Interviewer: The target is a heme NO-binding domain-containing protein from Verrucomicrobiota, or possibly one domain of it: MKGLVFTEFLEMVEEKFGLEVLDRLTSLPCLAEGAAYTSVGNYPHGDMFVMLDELHDAVGLPHKALVLAFSGWLFDAFHRIHPEFFGQIKSSFDFLCGIDSVIHTEVRRLYSDARTPNFEARRLSPDQMVMEYSSWRPFADLAEGLILAATSHFKEDVTIDRQEGVTGDGRSARFVLTLSNQVS

The starting design is a 92-residue minibinder: HHHLSPRERARRPRRLVQLLDRALRRGSEGMTAEFREELRSLVADLDGSSSSAEAIAALAREVVEAFAAKGDVDAARFFAELREVVLRKIYQ

The predicted pose of the binder on its target:
Amino acid sequence: MKGLVFTEFLEMVEEKFGLEVLDRLTSLPCLAEGAAYTSVGNYPHGDMFVMLDELHDAVGLPHKALVLAFSGWLFDAFHRIHPEFFGQIKSSFDFLCGIDSVIHTEVRRLYSDARTPNFEARRLSPDQMVMEYSSWRPFADLAEGLILAATSHFKEDVTIDRQEGVTGDGRSARFVLTLSNQVS
Amino acid sequence: HHHLSPRERARRPRRLVQLLDRALRRGSEGMTAEFREELRSLVADLDGSSSSAEAIAALAREVVEAFAAKGDVDAARFFAELREVVLRKIYQ
Repeated sequence: MKGLVFTEFLEMVEEKFGLEVLDRLTSLPCLAEGAAYTSVGNYPHGDMFVMLDELHDAVGLPHKALVLAFSGWLFDAFHRIHPEFFGQIKSSFDFLCGIDSVIHTEVRRLYSDARTPNFEARRLSPDQMVMEYSSWRPFADLAEGLILAATSHFKEDVTIDRQEGVTGDGRSARFVLTLSNQVS
Repeated sequence: HHHLSPRERARRPRRLVQLLDRALRRGSEGMTAEFREELRSLVADLDGSSSSAEAIAALAREVVEAFAAKGDVDAARFFAELREVVLRKIYQ
């Protein structure tokens, strides 16, 4: 998994919970490279689950709430790093449909170091689309949170119906997104 | 440092890597006097014979290049001076 995920996660932990919580997580003995992550490195994704479990224990918040908070943080980081992806795009559906094309272009350039999740987007109608997450990494909760962050960025009222993959292990999920027409 | 546990000895190099990587990701945001002083202190305490010292020097070079590319000469100079101290500790 790309080091940027780890460095942004730890940045969020320091900002939201302070240095003592950060030190508690990064002192866990099982973490790769002694938790000295760099954004350009690659590290086992299992480290994220180990740190997330410890964060849950340290601050008493549910795992999914912490993952959703991190999804918002990570989306904001992506917006700061790659503002060009947000240029002329006016809706979350256009953004989410375009993300697959961007990933294909960048992955071919960086193919040797990338095990990126597969996001497939299909528009069904003006107010409904499907996102399919699949990866060898069980991060469907993070994928859901990133979709929610995108819809919030464009200030849209979107409902997500999540359909678990066959194993229910978070390695695959289908998200049916419905744009709500507000009458008020 | 002979009184520090392995965990305590690992904390300072890990923090140094974190702060250098933050500078790489955030640029001039958060470049306060306190941030610069923490970096100086961590570099001063760095064990040049440690396995992390060369990785720290390489990361500091990346930070210098990133600030130089943005035209922030003062920040680029600050990190170049930090890197010089790290290199002296490695080769001394």

Where do they meet?

Designer: The binder's first helix, rich in arginine, lies against target helices bearing the acidic Glu8, Glu11, Glu14 and Asp23, and beside a target loop running from Glu33 to Ser39. All structures and outcomes here are computed, and none is measured in the laboratory.

Interviewer: The first mutant combines R14K and R22V. What happens?

Designer: The binder's Arg14 forms a salt bridge with the target's Asp23, hydrogen-bonds to Thr26 and the Gly34 backbone, and rests against Ala35. Its Arg22 pairs with the target's Glu11 and Glu14. Predicted binding is greatly reduced, and no reliable bound arrangement emerges. Lysine has fewer hydrogen-bond donors than arginine and valine has no charge, so either change could be responsible. The starting sequence remains the working design.

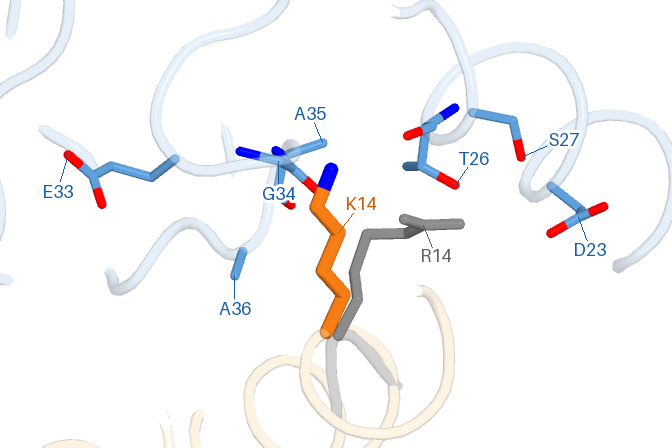
R14K, overlaid on the earlier design's pose, with the old side chain in gray, the new one in orange, and target residues including Asp23, Thr26 and Gly34 in blue. In every panel, a dashed line is a polar contact in that particular model; the text counts only contacts that most of the models share.

Interviewer: What about R26H?

Designer: The binder's Arg26 makes a salt bridge with the target's Glu8, though it also lies near the like-charged Arg80. The change is predicted to impair binding severely, leaving the binder's placement uncertain. Histidine is shorter and mostly neutral, so losing the Glu8 pairing may be more than this version of the design can absorb.

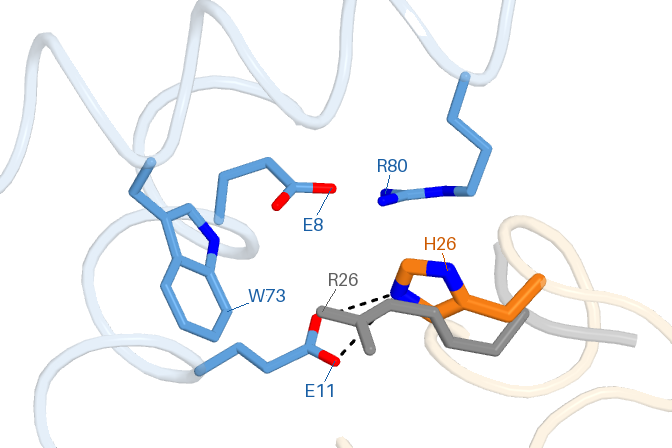
R26H beside the target's Glu8, Glu11, Trp73 and Arg80.

Interviewer: And A55K, in the binder's third helix?

Designer: Ala55 has no lasting contact with the target. With lysine there, predicted binding is improved. Lys55 forms a salt bridge with the target's Glu33 and a hydrogen bond to the Ala36 backbone, while the binder's Arg25 gains a hydrogen bond to the target's Ser39. The long, positive side chain probably gives the binder an anchor outside its first helix. This becomes the working design.

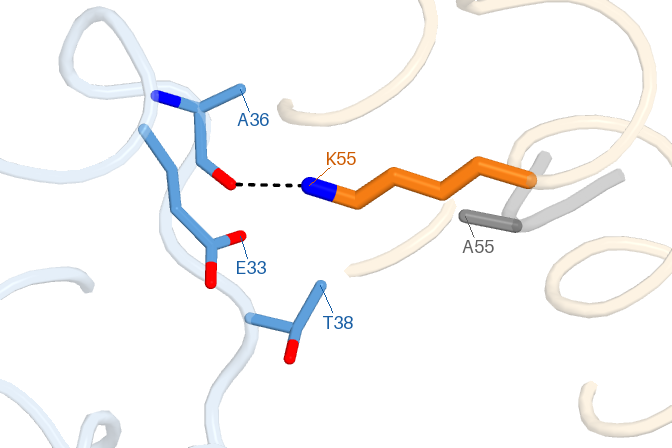
A55K with the target's Glu33, Ala36 and Thr38.

Interviewer: How do R14Q and R22K fare on that background?

Designer: Here the binder's Arg14 hydrogen-bonds to the target's Thr26 and Ser27, and its Arg22 still bridges Glu11 and Glu14. The pair is predicted to diminish binding sharply. Gln14 touches the target's Gly34 and Ala36 instead, and Lys22 leans on Glu11 with neither salt bridge. Positive charge alone seems unable to reproduce arginine's contacts at position 22, though the two changes cannot be judged separately.

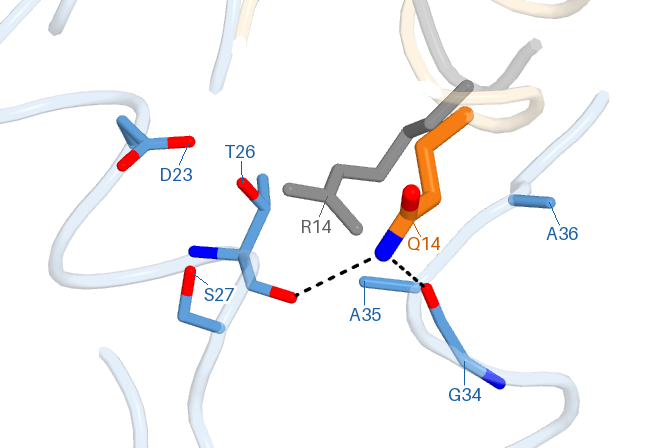
R14Q near the target's Thr26, Ser27, Gly34 and Ala36.

Interviewer: Suppose R14G is paired with D21N.

Designer: The binder's Arg14 lies against the target's Thr26 and Ala35. Its Asp21 sits on Thr38 and hydrogen-bonds to both the side chain and backbone of Ser39. Predicted binding falls steeply. Gly14 only grazes the target loop, and Asn21 trades Ser39 for the Tyr37 backbone. Glycine may also loosen the helix, while asparagine swaps a hydrogen-bond acceptor for a donor, which may suit Ser39 less well.

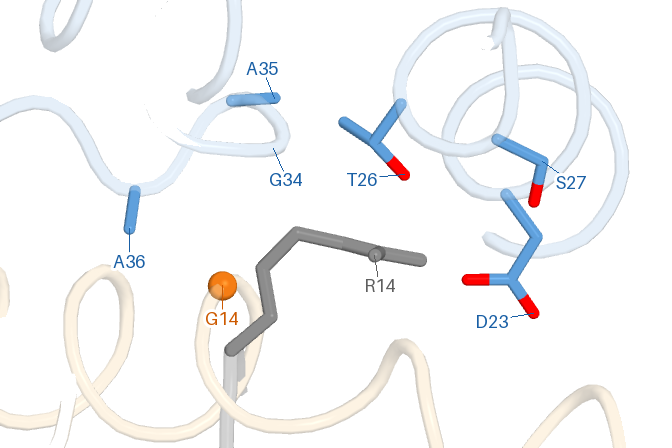
R14G with the target's Thr26, Gly34, Ala35 and Ala36.

Interviewer: What does R22F do?

Designer: It replaces the binder arginine that lies along the target's Glu11 and pairs with both Glu11 and Glu14. This is predicted to impair binding heavily, and the complex has no dependable arrangement. An aromatic ring offers bulk but cannot balance those carboxylates. As a lone change, it shows that Arg22 matters to the prediction.

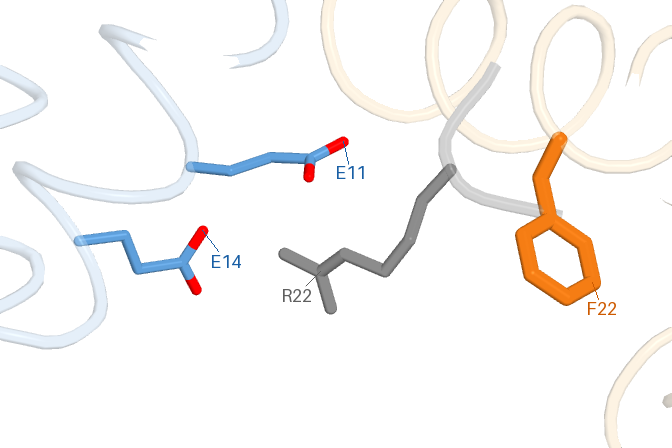
R22F facing the target's Glu11 and Glu14.

Interviewer: And R14Q together with L59R?

Designer: The binder's Arg14 holds the target's Thr26 and Ser27, whereas its Leu59, in the third helix, just brushes Thr38. Predicted binding is much reduced, with no trustworthy placement of the binder. Losing Arg14 is a plausible cause, but a large charged residue at position 59 could also disturb the fit.

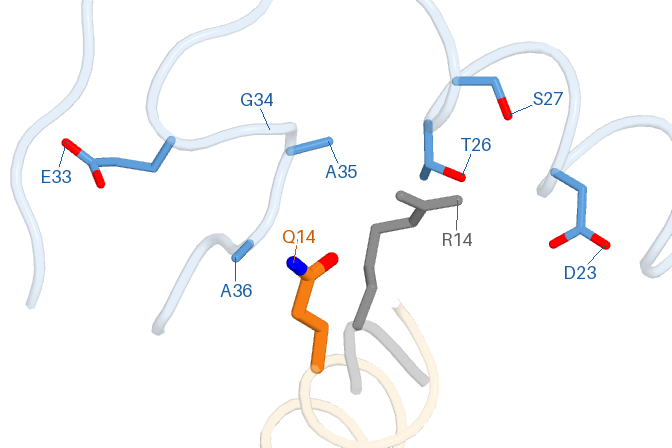
R14Q among the target's Asp23, Thr26, Ser27 and Ala35.

Interviewer: How about D21H?

Designer: The binder's Asp21 nestles against the target's Thr38 and Ser39, hydrogen-bonding to the latter. Histidine is predicted to diminish binding greatly, and no convincing complex forms. A small carboxylate can accept hydrogen bonds from the serine's hydroxyl and backbone together, which a bulkier ring probably cannot do in that space.

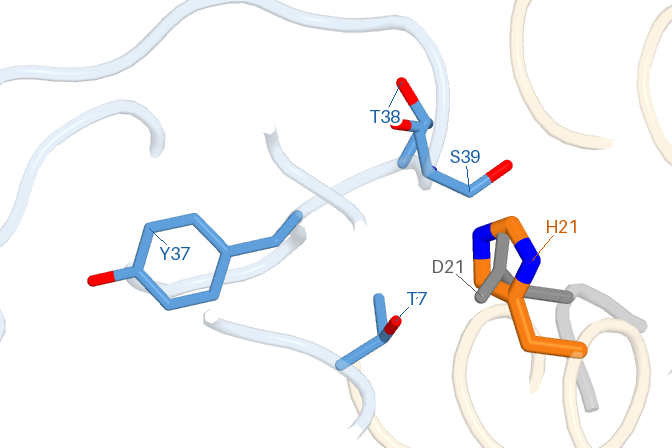
D21H beside the target's Thr7, Tyr37, Thr38 and Ser39.

Interviewer: What comes of V17I with D74E?

Designer: The binder's Val17 touches the target's Ala36, and its Asp74, in the fourth helix, has no persistent target contact. Together the changes are predicted to boost binding. Ile17 still rests on Ala36, the binder's Arg14 now does too, and Glu74 stays off the interface. The extra carbon may make a snugger hydrophobic fit against the loop, but I cannot credit either change alone. Both enter the working design.

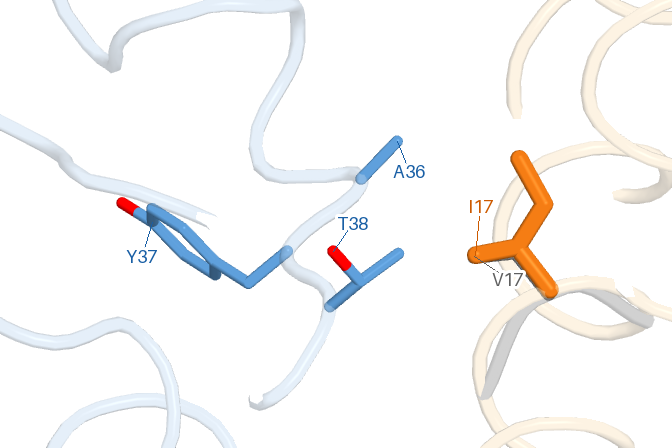
V17I against the target's Ala36, Tyr37 and Thr38.

Interviewer: Now take R7A with R14Q.

Designer: In this working design, the binder's Arg7 lies against the target's Ser27 and Pro29 and hydrogen-bonds to the Ser27 backbone. Its Arg14 links Asp23, Thr26 and the loop from Gly34 to Ala36. There is a large drop in predicted binding. Ala7 loses touch with the target, and Gln14 keeps hold of the loop but lets go of Asp23 and Thr26. The shorter, neutral side chains apparently leave that end of the site poorly held.

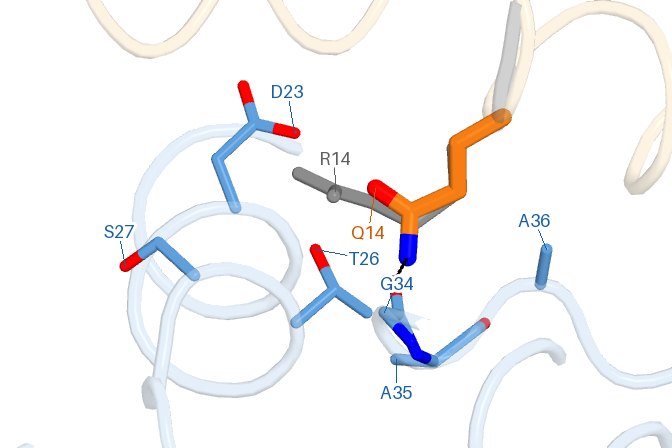
R14Q with the target's Asp23, Thr26, Gly34, Ala35 and Ala36.

Interviewer: And R7K combined with R15I?

Designer: The binder's Arg7 has those contacts with the target's Ser27 and Pro29, and its Arg15 forms a salt bridge with the target's Glu14. The combination is predicted to impair binding badly, and the binder finds no clear position. Isoleucine cannot pair with glutamate, and lysine may not reproduce the contacts of Arg7. Their shares of the loss are unknown.

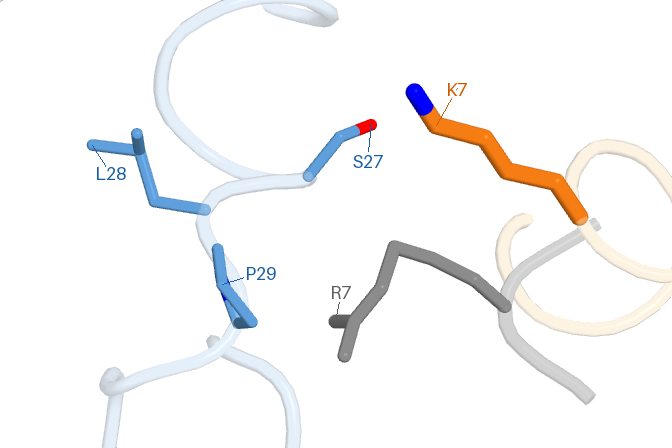
R7K, overlaid on the earlier design's pose, near the target's Ser27, Leu28 and Pro29.

Interviewer: What about R40E and V73A?

Designer: Neither Arg40, in the binder's second helix, nor Val73, in its fourth, has a steady contact with the target. This mutant is predicted to improve binding. The new residues make no steady contact either. Elsewhere, the binder's Arg26 gains a salt bridge with the target's Glu11, while its Arg14 and Gln18 lose hydrogen bonds to the target's Thr26 backbone and Glu14, respectively. These contacts do not explain the gain, which may be indirect. The working design takes both changes.

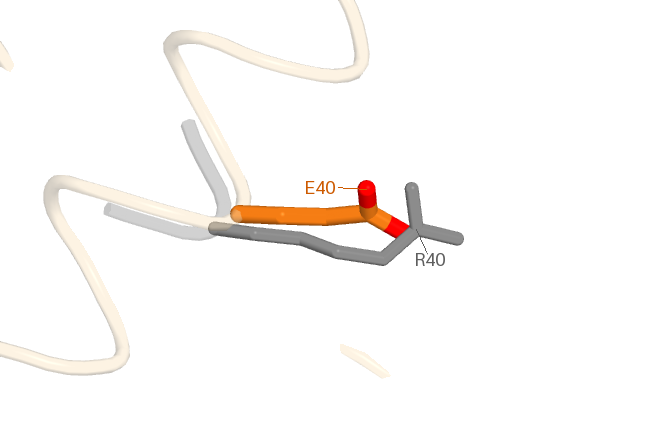
R40E, with no target residue close enough to be drawn.

Interviewer: How does R26H behave here, alongside S52F?

Designer: The binder's Arg26 now pairs with the target's Glu11 and presses against the like-charged Arg80. Its Ser52, in the third helix, makes no regular contact. Predicted binding is essentially unchanged. His26 hydrogen-bonds to the target's Glu11 and Phe52 meets Ala36, but the binder's Arg22 loses its Glu11 salt bridge. Gains and losses may cancel, and neither change is kept.

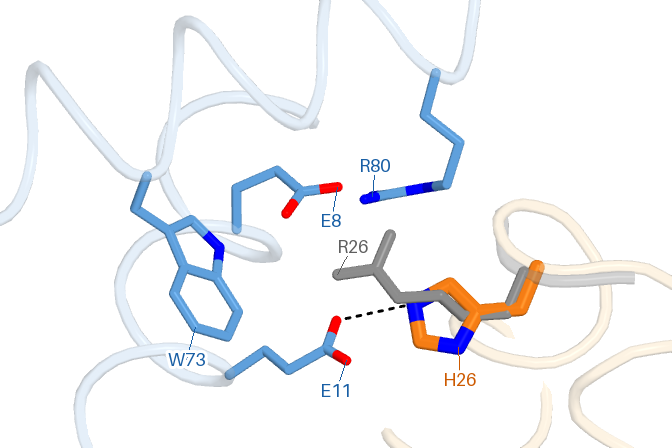
R26H with the target's Glu8, Glu11, Trp73 and Arg80.

Interviewer: And R26H by itself on this working design?

Designer: Again the binder's Arg26 starts out between the target's Glu11 and Arg80. Predicted binding stays about level. His26 touches Glu11 and hydrogen-bonds to it, so relief from Arg80's repulsion may offset the lost salt bridge. The same change is very costly in the starting design, where Arg26 pairs with Glu8 and the binder lacks Lys55 and the other adopted changes. Its effect evidently depends on the background. Arg26 stays.

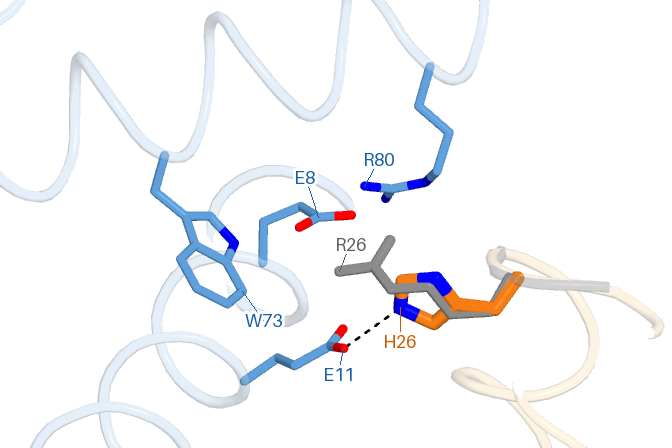
R26H near the target's Glu11 and Arg80.

Interviewer: What happens with R25Q and K55I?

Designer: The binder's Arg25 lies across the target's Leu4, Thr7 and Glu8, hydrogen-bonds to Thr7 and Ser39, and forms salt bridges with Glu8 and Glu11. Its Lys55 holds Glu33 and the Ala36 backbone. Predicted binding is drastically reduced. Gln25 retains only Ser39, and Ile55 no longer engages the target. The binder's Gln18 picks up hydrogen bonds to the target's Glu11 and Glu14, but these apparently cannot replace the charged anchors removed together here.

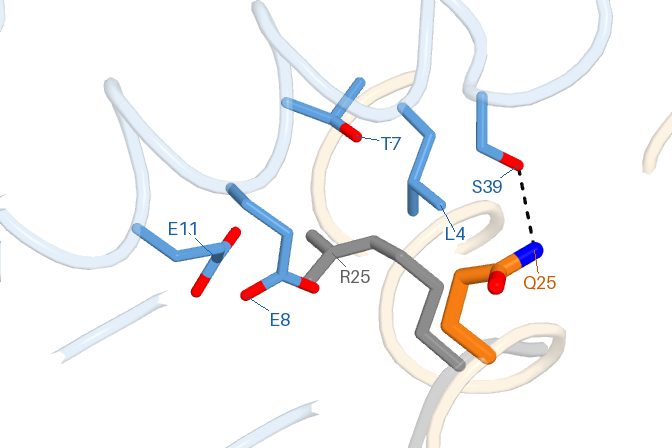
R25Q with the target's Leu4, Thr7, Glu8, Glu11 and Ser39.

Interviewer: And R26H with R36V?

Designer: The binder's Arg26 pairs with the target's Glu11 next to Arg80, while its Arg36, in the second helix, has no sustained target contact. The mutant leaves predicted binding much as it is. His26 again hydrogen-bonds to Glu11, Val36 remains out of contact, and the binder's Arg22 loses its Glu11 salt bridge. That fits histidine being tolerated on this background, and neither change is adopted.

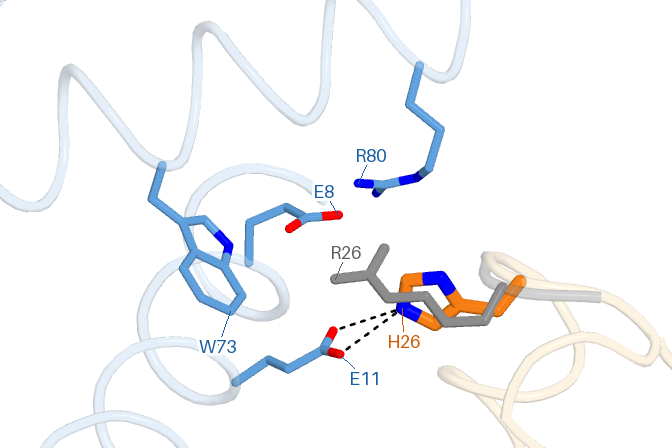
R26H alongside the target's Glu8, Glu11 and Arg80.

Interviewer: Which design comes out best overall?

Designer: The one carrying V17I, R40E, A55K, V73A and D74E. Its predicted binding is greatly improved over the start, and its interface is modelled with confidence. The sequence is: HHHLSPRERARRPRRLIQLLDRALRRGSEGMTAEFREELESLVADLDGSSSSAEKIAALAREVVEAFAAKGDAEAARFFAELREVVLRKIYQ

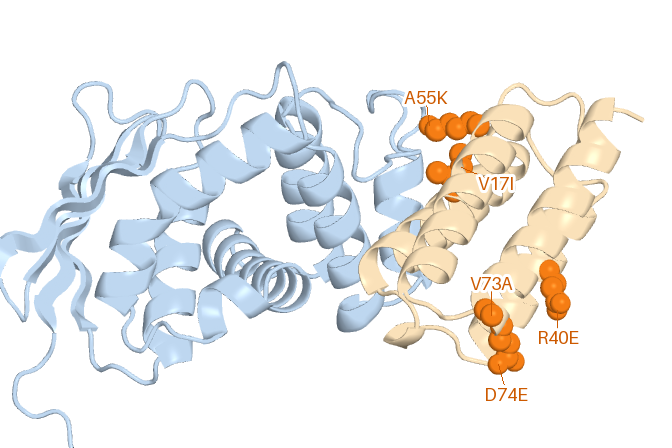
The whole final complex, with the target in pale blue, the binder in pale orange and the side chains that differ from the start as orange spheres.

Interviewer: So what does this target want from a binder?

Designer: The predictions favor a helix that presents arginines to the target's acidic surface: Arg11 to Asp23, Arg15 to Glu14, Arg22 to Glu11 and Glu14, and Arg25 to Glu8 and Glu11. They also favor the binder's Arg14 spanning the target's Thr26 and the neighboring loop. Every mutant lacking it fares far worse, although each carries a second change. Arg22 is supported by a lone change, while the case for Arg11 rests on its contacts.

Along the target loop, the predictions favor a small hydrogen-bond acceptor, the binder's Asp21, at Ser39, a hydrophobic side chain such as Ile17 on Ala36, and Lys55 reaching Glu33 from the third helix. Binder position 26, near the target's Arg80, accepts arginine or histidine in the final background, though not histidine in the starting one. The predictions argue against hydrophobic residues facing the glutamates, a bulky ring at position 21, and assuming that lysine or glutamine can stand in for an interface arginine.